Client: The target is a CBS domain-containing protein from Nitrososphaerota: MAQIRDIMEKNVITIEHNKTALDAARLISEKDVSFLVIMKNDSPVGVLSESDFVKRLAANDKKASAVIISEIMSSKFRWVEPETELEDAIQKMLNNNIRRLVILDDGKLVGVITQTDLTGFLRDKLLVDKTIQNIQKN

The starting antibody Fv is: VH: QVQLQQSGAELMKPGASVKISCKATGYTFTNLFIAWVKQRPGHGLEWIGEILPSDGETNYNEKFKGKATFTADTSSNTAYMQLSSLTSEDSAVYYCARGFNFDEIFRYWGQGTTLTVSS VL: DIQMTQTTSSLSASLGDRVTISCRASQDIDDELNWYQQKPDGTVKLLIYYADSLASGVPSRFSGSGSGTDYSLTISNLEQEDIATYFCQQAYDDPPTFGGGTKLEIK

Structure prediction before any mutation:
Amino acid sequence: MAQIRDIMEKNVITIEHNKTALDAARLISEKDVSFLVIMKNDSPVGVLSESDFVKRLAANDKKASAVIISEIMSSKFRWVEPETELEDAIQKMLNNNIRRLVILDDGKLVGVITQTDLTGFLRDKLLVDKTIQNIQKN
Amino acid sequence: QVQLQQSGAELMKPGASVKISCKATGYTFTNLFIAWVKQRPGHGLEWIGEILPSDGETNYNEKFKGKATFTADTSSNTAYMQLSSLTSEDSAVYYCARGFNFDEIFRYWGQGTTLTVSS
Amino acid sequence: DIQMTQTTSSLSASLGDRVTISCRASQDIDDELNWYQQKPDGTVKLLIYYADSLASGVPSRFSGSGSGTDYSLTISNLEQEDIATYFCQQAYDDPPTFGGGTKLEIK
């Protein structure tokens, strides 16, 4: 059975909770990611997405340099264990309209997964399945 | 393997204080909240509060402010809860549990410590 | 504080049965609902988090469902080891609060 650890992004981009929203925006832009995991020392304490910037910064006409990440982050975030079966994780994301999951191994940040990551996996699986069909016909 | 090992049962007189310990093994003690939970027959489970050992940050249920005090010793990987001015209402089983900073999903639990307060 | 209500305090069932334990919150808790099992010896473990996510190491005969204010834990194919008290707990708002528990007994 495929597990979420098999497809999760292990290079998780993080930032400390007491940095500014500007620092976070620059990091998102530099790393070309759609969200960050927010840390307090070694502990994940939240997530900060592009929509959080829209909802809690831009929509309130706040300057990014004057706002601390913990003021705009989502402190409640969905996570699963790396052993979670991939189909179960997909169902949870779709059923709960979750675009991103944080992967925690006994509280330790080990990965993230997005709906974009799932789309890529499903496309690659379809290509593999078509290749197997072609081999079996030949 | 993660384990939370609590100190043994306590028999106390009203008005005394008691300190219950919770020793953590199998993970990095400083990185995760340790929560404390009270279980009294007929009253279910009550969250008392939590401590983050790395900086000593505490969050207390208002109901237990002044009753419970949390500390942590990072050199021994042990969290403590002190209960003061004991009454019969403090007779309960007390658990430590390990949670996350904001999710309060208690994945691991200590074995429980029975406190009996009688005159 | 958010009140969590488990109306059924005790439930009897036979081995192999399908049982459902209900939990109601005093307000919408946005699926931030966990289920715990407490064995007769006092041992507590997490079964379900986020209303329907099965914790690692928990048998697949356990499942969670519900949304808003109404949540359920279902045990299919009841086994002897499932004799326990089951608690729901909300993680939506501080302080986290627990239901009163449902004690499951085998007939």
């Amino acid at each position: 059975m495929a597990q979420i650890r098999d497809i999760m992004e292990k290079n998780v981009i993080t930032i400390e909770h007491n940095k500014t929203a500007l620092d976070a925006a620059r990091l998102i832009s530099e790393k070309d990611v759609s969200f960050l995991v927010i840390m307090k020392n070694d502990s994940p304490v939240g997530v900060l997405s592009e929509s959080d910037f829209v909802k809690r910064l831009a929509a309130n006409d706040k300057k990014a340099s004057a706002v601390i990440i913990s003021e705009i982050m989502s402190s409640k975030f969905r996570w699963v264990e790396p052993e979670t079966e991939l189909e179960d994780a997909i169902q949870k994301m779709l059923n709960n309209n979750i675009r991103r999951l944080v992967i925690l191994d006994d509280g330790k940040l080990v990965g993230v997964i997005t709906q974009t990551d799932l789309t890529g996996f499903l496309r690659d699986k379809l290509l593999v399945d078509k290749t197997i069909q072609n081999i079996q016909k030949n | 393997q993660v384990q939370l090992q609590q100190s043994g049962a306590e028999l106390m007189k009203p008005g005394a204080s008691v300190k219950i310990s919770c020793k953590a093994t199998g993970y990095t003690f400083t990185n995760l909240f340790i929560a404390w939970v009270k279980q009294r027959p007929g009253h279910g489970l009550e969250w008392i509060g939590e401590i983050l050992p790395s900086d000593g940050e505490t969050n207390y249920n208002e109901k237990f402010k002044g009753k419970a005090t949390f500390t942590a010793d990072t050199s021994s990987n042990t969290a403590y809860m002190q209960l003061s001015s004991l009454t019969s209402e403090d007779s309960a089983v007390y658990y430590c549990a390990r949670g996350f900073n904001f999710d309060e999903i208690f994945r691991y639990w200590g074995q429980g410590t029975t406190l009996t307060v009688s005159s | 504080d958010i009140q969590m209500t488990q109306t059924t305090s005790s439930l009897s069932a036979s081995l192999g049965d399908r049982v459902t334990i209900s939990c109601r919150a005093s307000q919408d808790i946005d699926d931030e609902l966990n289920w715990y099992q407490q064995k007769p010896d006092g041992t507590v473990k997490l079964l379900i988090y986020y209303a329907d996510s099965l914790a690692s190491g928990v048998p697949s005969r356990f499942s969670g469902s519900g949304s808003g204010t109404d949540y359920s834990l279902t045990i299919s194919n009841l086994e002897q080891e499932d004799i326990a008290t089951y608690f729901c707990q909300q993680a939506y708002d501080d302080p986290p609060t627990f239901g009163g528990g449902t004690k499951l007994e085998i007939k």

Consultant: All structures and outcomes here are computed rather than measured, with each effect drawn from comparing predicted interfaces.

Client: Numbering each chain sequentially, heavy-chain N31 in CDR-H1 makes a backbone hydrogen bond to target S43, and F100 in CDR-H3 rests against target W79 and G107. What happens to binding with N31T and F100N together?

Consultant: It likely goes down, and no reliable binding pose emerges. Losing the ring beside target W79 is a plausible cause, but the substitutions cannot be judged separately.

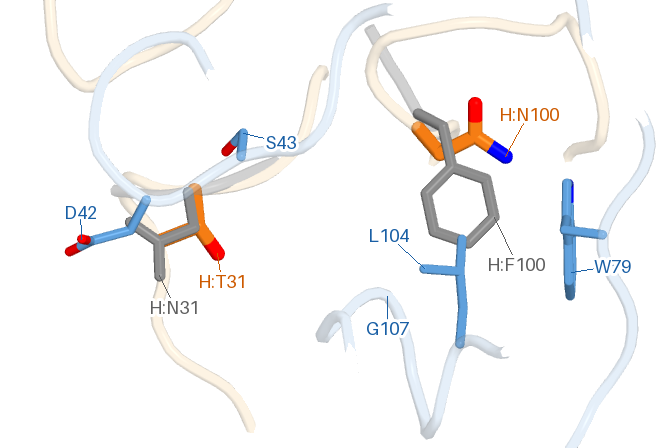
Heavy-chain N31T and F100N near target S43, W79 and G107, with old side chains gray, new ones orange and target residues blue. These views use one predicted model apiece and draw its polar contacts as dashes; the description keeps to bonds found in a majority of the models.

Client: Heavy-chain D103 in CDR-H3 hydrogen-bonds to target W79. Does D103M improve affinity?

Consultant: No, predicted affinity drops, and the binder's placement becomes uncertain. Methionine is probably a poor substitute for the carboxylate as a hydrogen-bond acceptor.

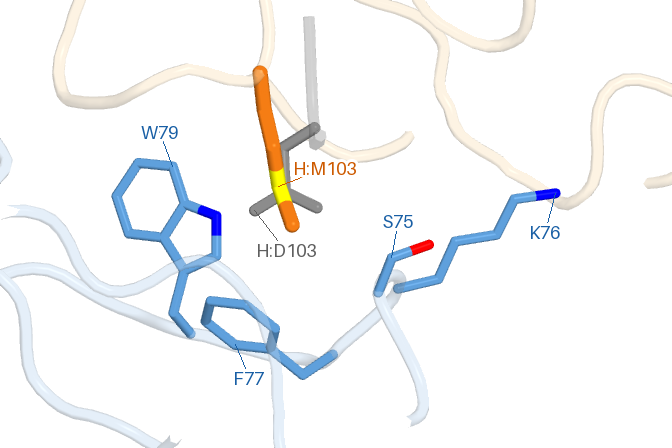
Heavy-chain D103M with target K76, F77 and W79.

Client: Heavy-chain R107, also in CDR-H3, forms a salt bridge with target E81. Would you expect R107H to destabilise the complex?

Consultant: Yes, the complex is likely destabilised, with no dependable pose. Histidine is shorter and mostly neutral, so it presumably cannot sustain that bridge.

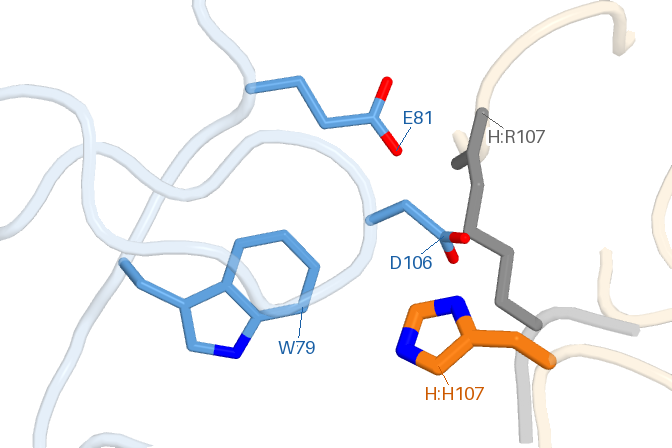
Heavy-chain R107H with target W79, E81 and D106.

Client: What happens to binding if heavy-chain F100, against target W79 and G107, changes alone in F100S?

Consultant: It likely goes down, and the docking is unresolved. This variant isolates the position, suggesting that a small polar side chain cannot replace the ring's broad contact.

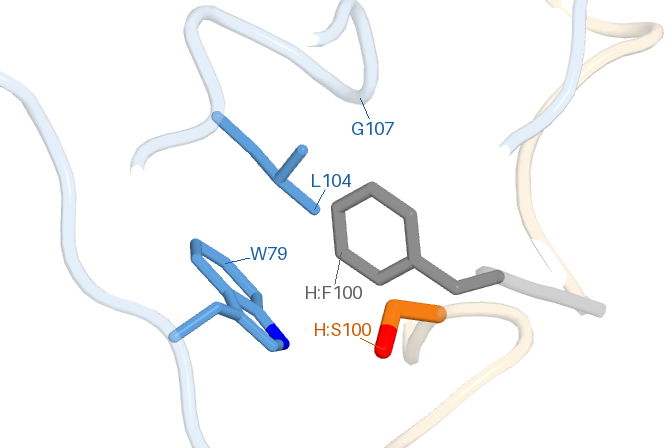
Heavy-chain F100S with target W79, L104 and G107.

Client: Does affinity improve when heavy-chain D103, the hydrogen-bond partner of target W79, undergoes D103L?

Consultant: No, it is predicted to drop, again without a trustworthy pose. Both hydrophobic replacements fare worse, which points to a need for a polar acceptor here.

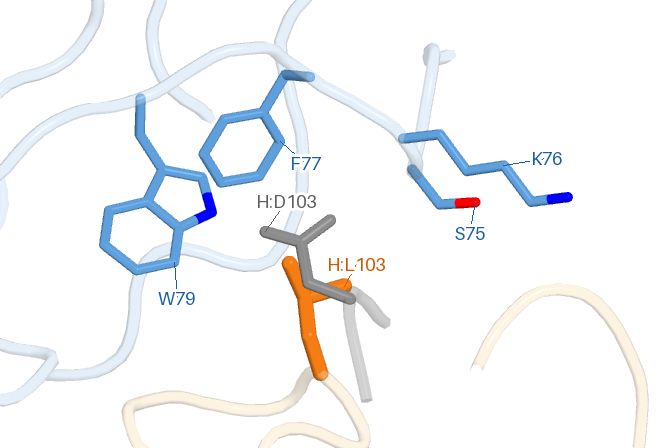
Heavy-chain D103L with target K76, F77 and W79.

Client: Light-chain Y49, a framework residue, lies against target W79. Would Y49F destabilise the complex?

Consultant: Yes, it likely would, and the arrangement becomes uncertain. Only the hydroxyl is removed, so it may serve a polar role that the starting contacts do not show.

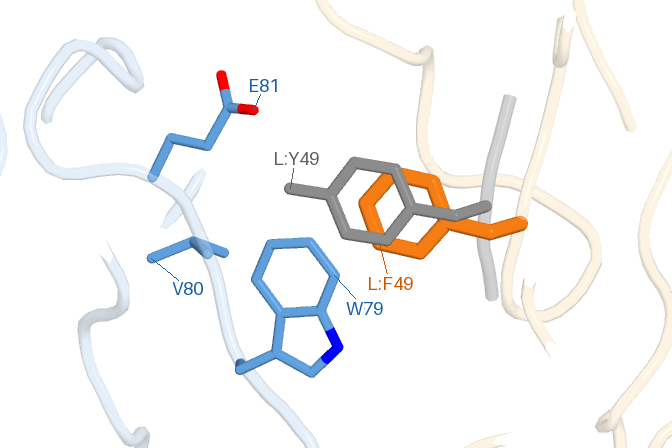
Light-chain Y49F with target W79, V80 and E81.

Client: Heavy-chain E57 in CDR-H2 forms a salt bridge with target K40, and F102 in CDR-H3 touches target V45. What happens to binding with E57D and F102Y?

Consultant: It likely goes down, with no convincing pose. The shorter acid may struggle to reach the lysine, or the added hydroxyl may suit nonpolar surroundings poorly. The starting design remains the current lead.

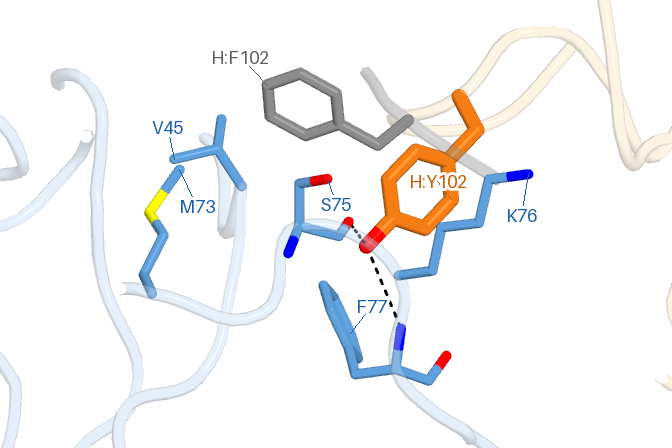
Heavy-chain F102Y with target V45, K76 and F77.

Client: Heavy-chain I105 in CDR-H3 only grazes target W79. Does I105T improve affinity?

Consultant: Yes, predicted affinity improves greatly, and this becomes the current lead. T105 now sits against target W79, as does heavy-chain D103. Heavy-chain F102 shifts from target V45 to G107, and light-chain Y49 gains target V80. The heavy-chain N31 bond to target S43 and E57 bridge to target K40 are lost. The smaller threonine may let the loop settle more closely around the tryptophan.

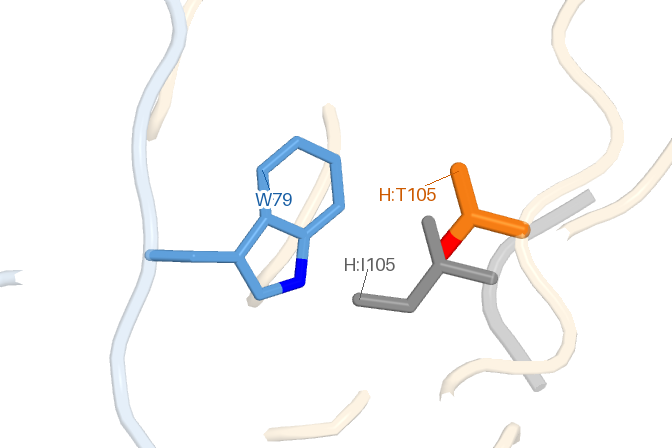
Heavy-chain I105T with target W79.

Client: In the current lead, light-chain Y49 contacts target W79, V80 and E81, hydrogen-bonding to the E81 backbone, while Y50 in CDR-L2 lies along target R78. Would Y49S with Y50K destabilise the complex?

Consultant: Yes, severe destabilisation is predicted, and no reliable pose remains. Two aromatic surfaces disappear and a positive charge arrives near the target's arginine, so either substitution could be responsible.

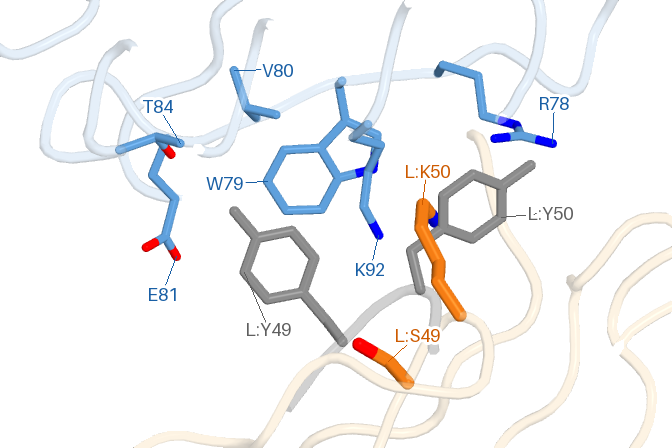
Light-chain Y49S and Y50K with target R78, W79, V80 and E81.

Client: Heavy-chain F100 now contacts target W79, D106 and G107, and its neighbour N101 touches and hydrogen-bonds to target S43. What happens to binding with F100Y and N101L?

Consultant: It likely goes up, and both join I105T in the current lead. Y100 keeps the ring's contacts and adds a hydrogen bond to target D106. L101 gives up its predecessor's hydrogen bond but spreads across target K40, S43 and V45, while heavy-chain N31 gains a bond to target D42. The new hydroxyl and the wider nonpolar contact could both help, though neither is isolated.

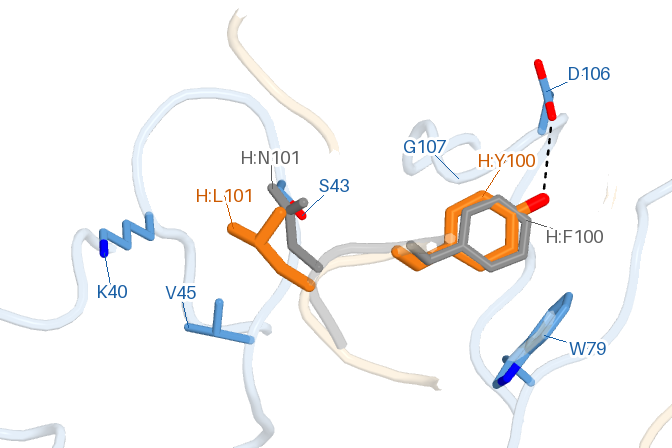
Heavy-chain F100Y and N101L with target K40, S43, V45, W79 and D106.

Client: Heavy-chain F102 now nestles among target P44, F77, W79, L104 and G107. Does F102Y alone improve affinity?

Consultant: No, predicted affinity drops. Tyrosine keeps the same neighbours, but heavy-chain Y100 loses contact with target W79, and heavy-chain N31 loses its bond to target D42. A hydroxyl in this largely hydrophobic pocket may nudge the loop out of place.

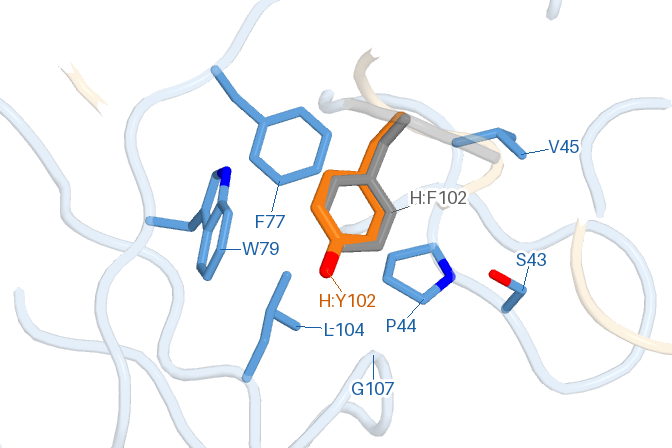
Heavy-chain F102Y with target P44, F77, W79, L104 and G107.

Client: Heavy-chain Y100 touches target W79, D106 and G107 and hydrogen-bonds to D106. Would Y100A destabilise the complex?

Consultant: Yes, it is likely destabilised a great deal, with no settled pose. Alanine removes both ring and hydroxyl. Together with the serine variant, this suggests the position needs a large aromatic side chain.

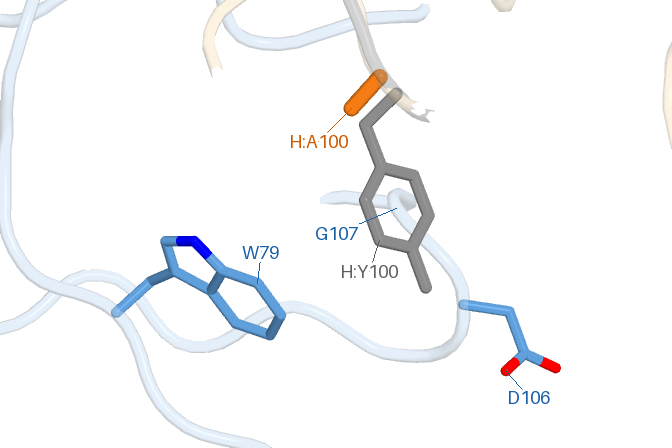
Heavy-chain Y100A with target W79, D106 and G107.

Client: In light-chain CDR-L2, Y50 lies along target R78 and A55 just brushes target E81. What happens to binding with Y50W and A55K?

Consultant: It likely falls sharply. W50 keeps target R78 and also reaches V80, K92, I98 and L101, while K55 still hardly meets target E81. On the heavy chain, Y108 gains contact with target D106, but Y100 loses its hydrogen bond to that residue and F102 loses target G107. The extra bulk may pull CDR-H3 out of position, though either substitution could be the cause.

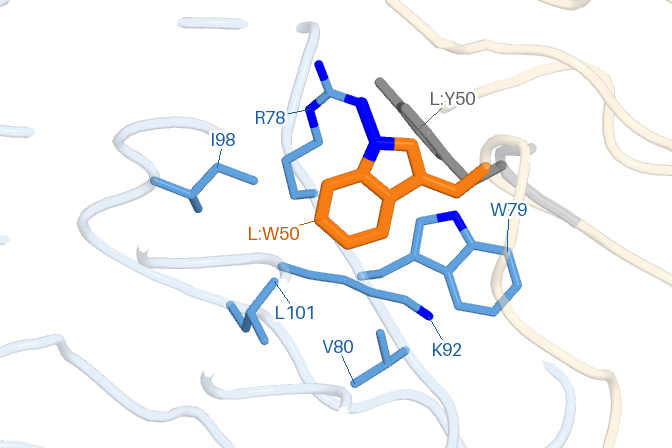
Light-chain Y50W with target R78, V80, K92, I98 and L101.

Client: Heavy-chain Y108 in CDR-H3 has only a glancing contact with target D106. Does Y108L improve affinity?

Consultant: No, predicted affinity drops steeply. Leucine makes no consistent contact with the target, but so small a loss does not explain the result. The tyrosine may support the loop's shape.

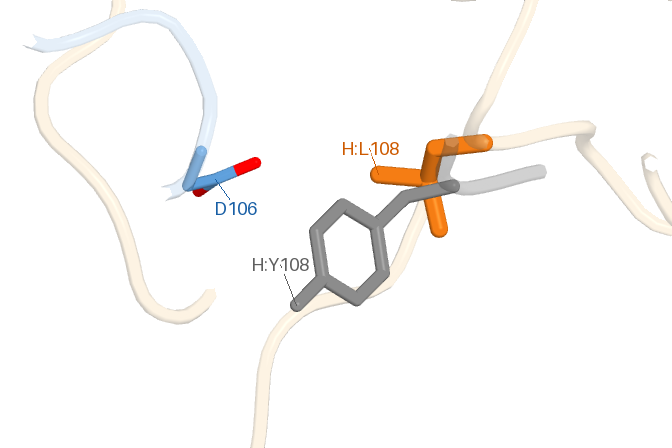
Heavy-chain Y108L with target D106.

Client: Heavy-chain F102 sits among target P44, F77, W79, L104 and G107, and light-chain A55 skims target E81. Would F102L with A55G destabilise the complex?

Consultant: Yes, it is likely much less stable, and the pose is unresolved. Leucine may underfill the pocket, or glycine may loosen CDR-L2. This variant cannot distinguish the two.

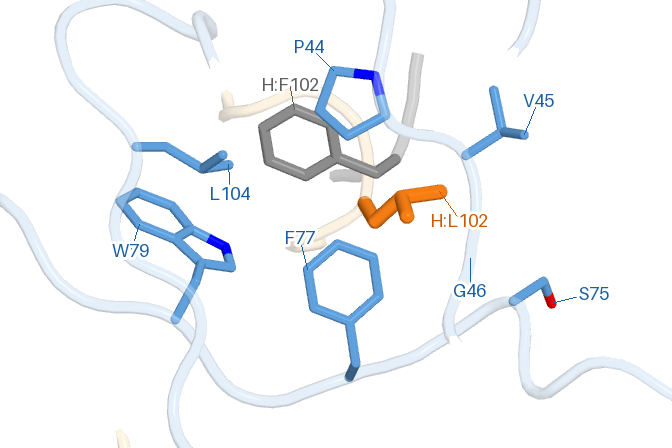
Heavy-chain F102L with target P44, F77, W79 and L104.

Client: Light-chain A91 in CDR-L3 makes only faint contact with target K76 in the current lead. What happens to binding with A91I?

Consultant: It likely goes up, so the substitution is kept. I91 still hardly meets target K76, and heavy-chain D103 no longer rests against target W79, although their hydrogen bond remains. The contacts do not explain the gain; isoleucine may firm up the antibody's own packing.

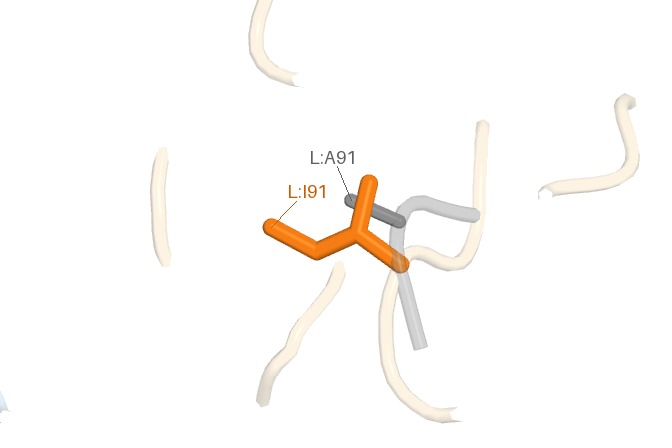
Light-chain A91I, with no target residue close enough to be drawn.

Client: Which design is best overall?

Consultant: The one carrying heavy-chain F100Y, N101L and I105T with light-chain A91I. Its interface is confidently modelled, and its predicted binding is far better than the start's. Its sequence is: VH: QVQLQQSGAELMKPGASVKISCKATGYTFTNLFIAWVKQRPGHGLEWIGEILPSDGETNYNEKFKGKATFTADTSSNTAYMQLSSLTSEDSAVYYCARGYLFDETFRYWGQGTTLTVSS VL: DIQMTQTTSSLSASLGDRVTISCRASQDIDDELNWYQQKPDGTVKLLIYYADSLASGVPSRFSGSGSGTDYSLTISNLEQEDIATYFCQQIYDDPPTFGGGTKLEIK

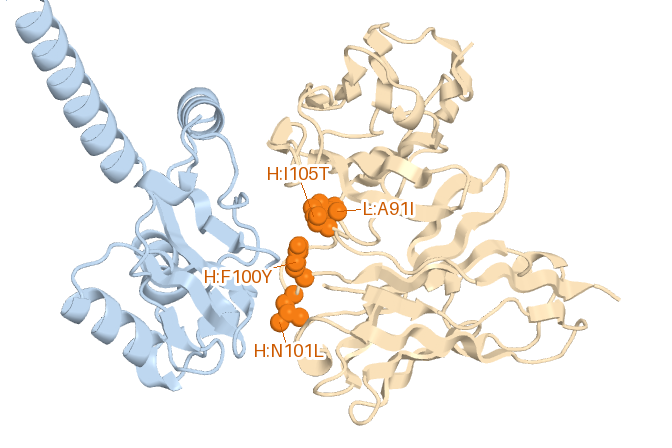
The final complex, with the target pale blue, the binder pale orange and side chains that differ from the start as orange spheres.

Client: What does this target want from a binder?

Consultant: The predictions favor a close fit around target W79. On the heavy chain, that means an aromatic ring at 100, phenylalanine in the hydrophobic pocket at 102, aspartate as an acceptor at 103 and a compact threonine at 105. Tyrosine at 100, bonding to target D106, is favored as a pair with leucine at 101, which covers target V45. Light-chain Y49 and Y50 line the target strand from R78 to E81.

Around that core, the modelled interface matches charges. Heavy-chain D55 and E57 meet target K40, R98 meets target D106, and R107 meets target E81. Light-chain E32 and D52 meet target K76 and K92 respectively. Of these, only heavy-chain R107 is probed alone. Heavy-chain Y108 and light-chain I91 are also favored despite little direct contact.

The predictions disfavor small side chains at heavy-chain 100, a hydroxyl at 102, hydrophobic replacements at 103, histidine at 107 and removal of the light-chain Y49 hydroxyl. They also caution against adding contacts at the edge if those around the CDR-H3 core are lost in exchange.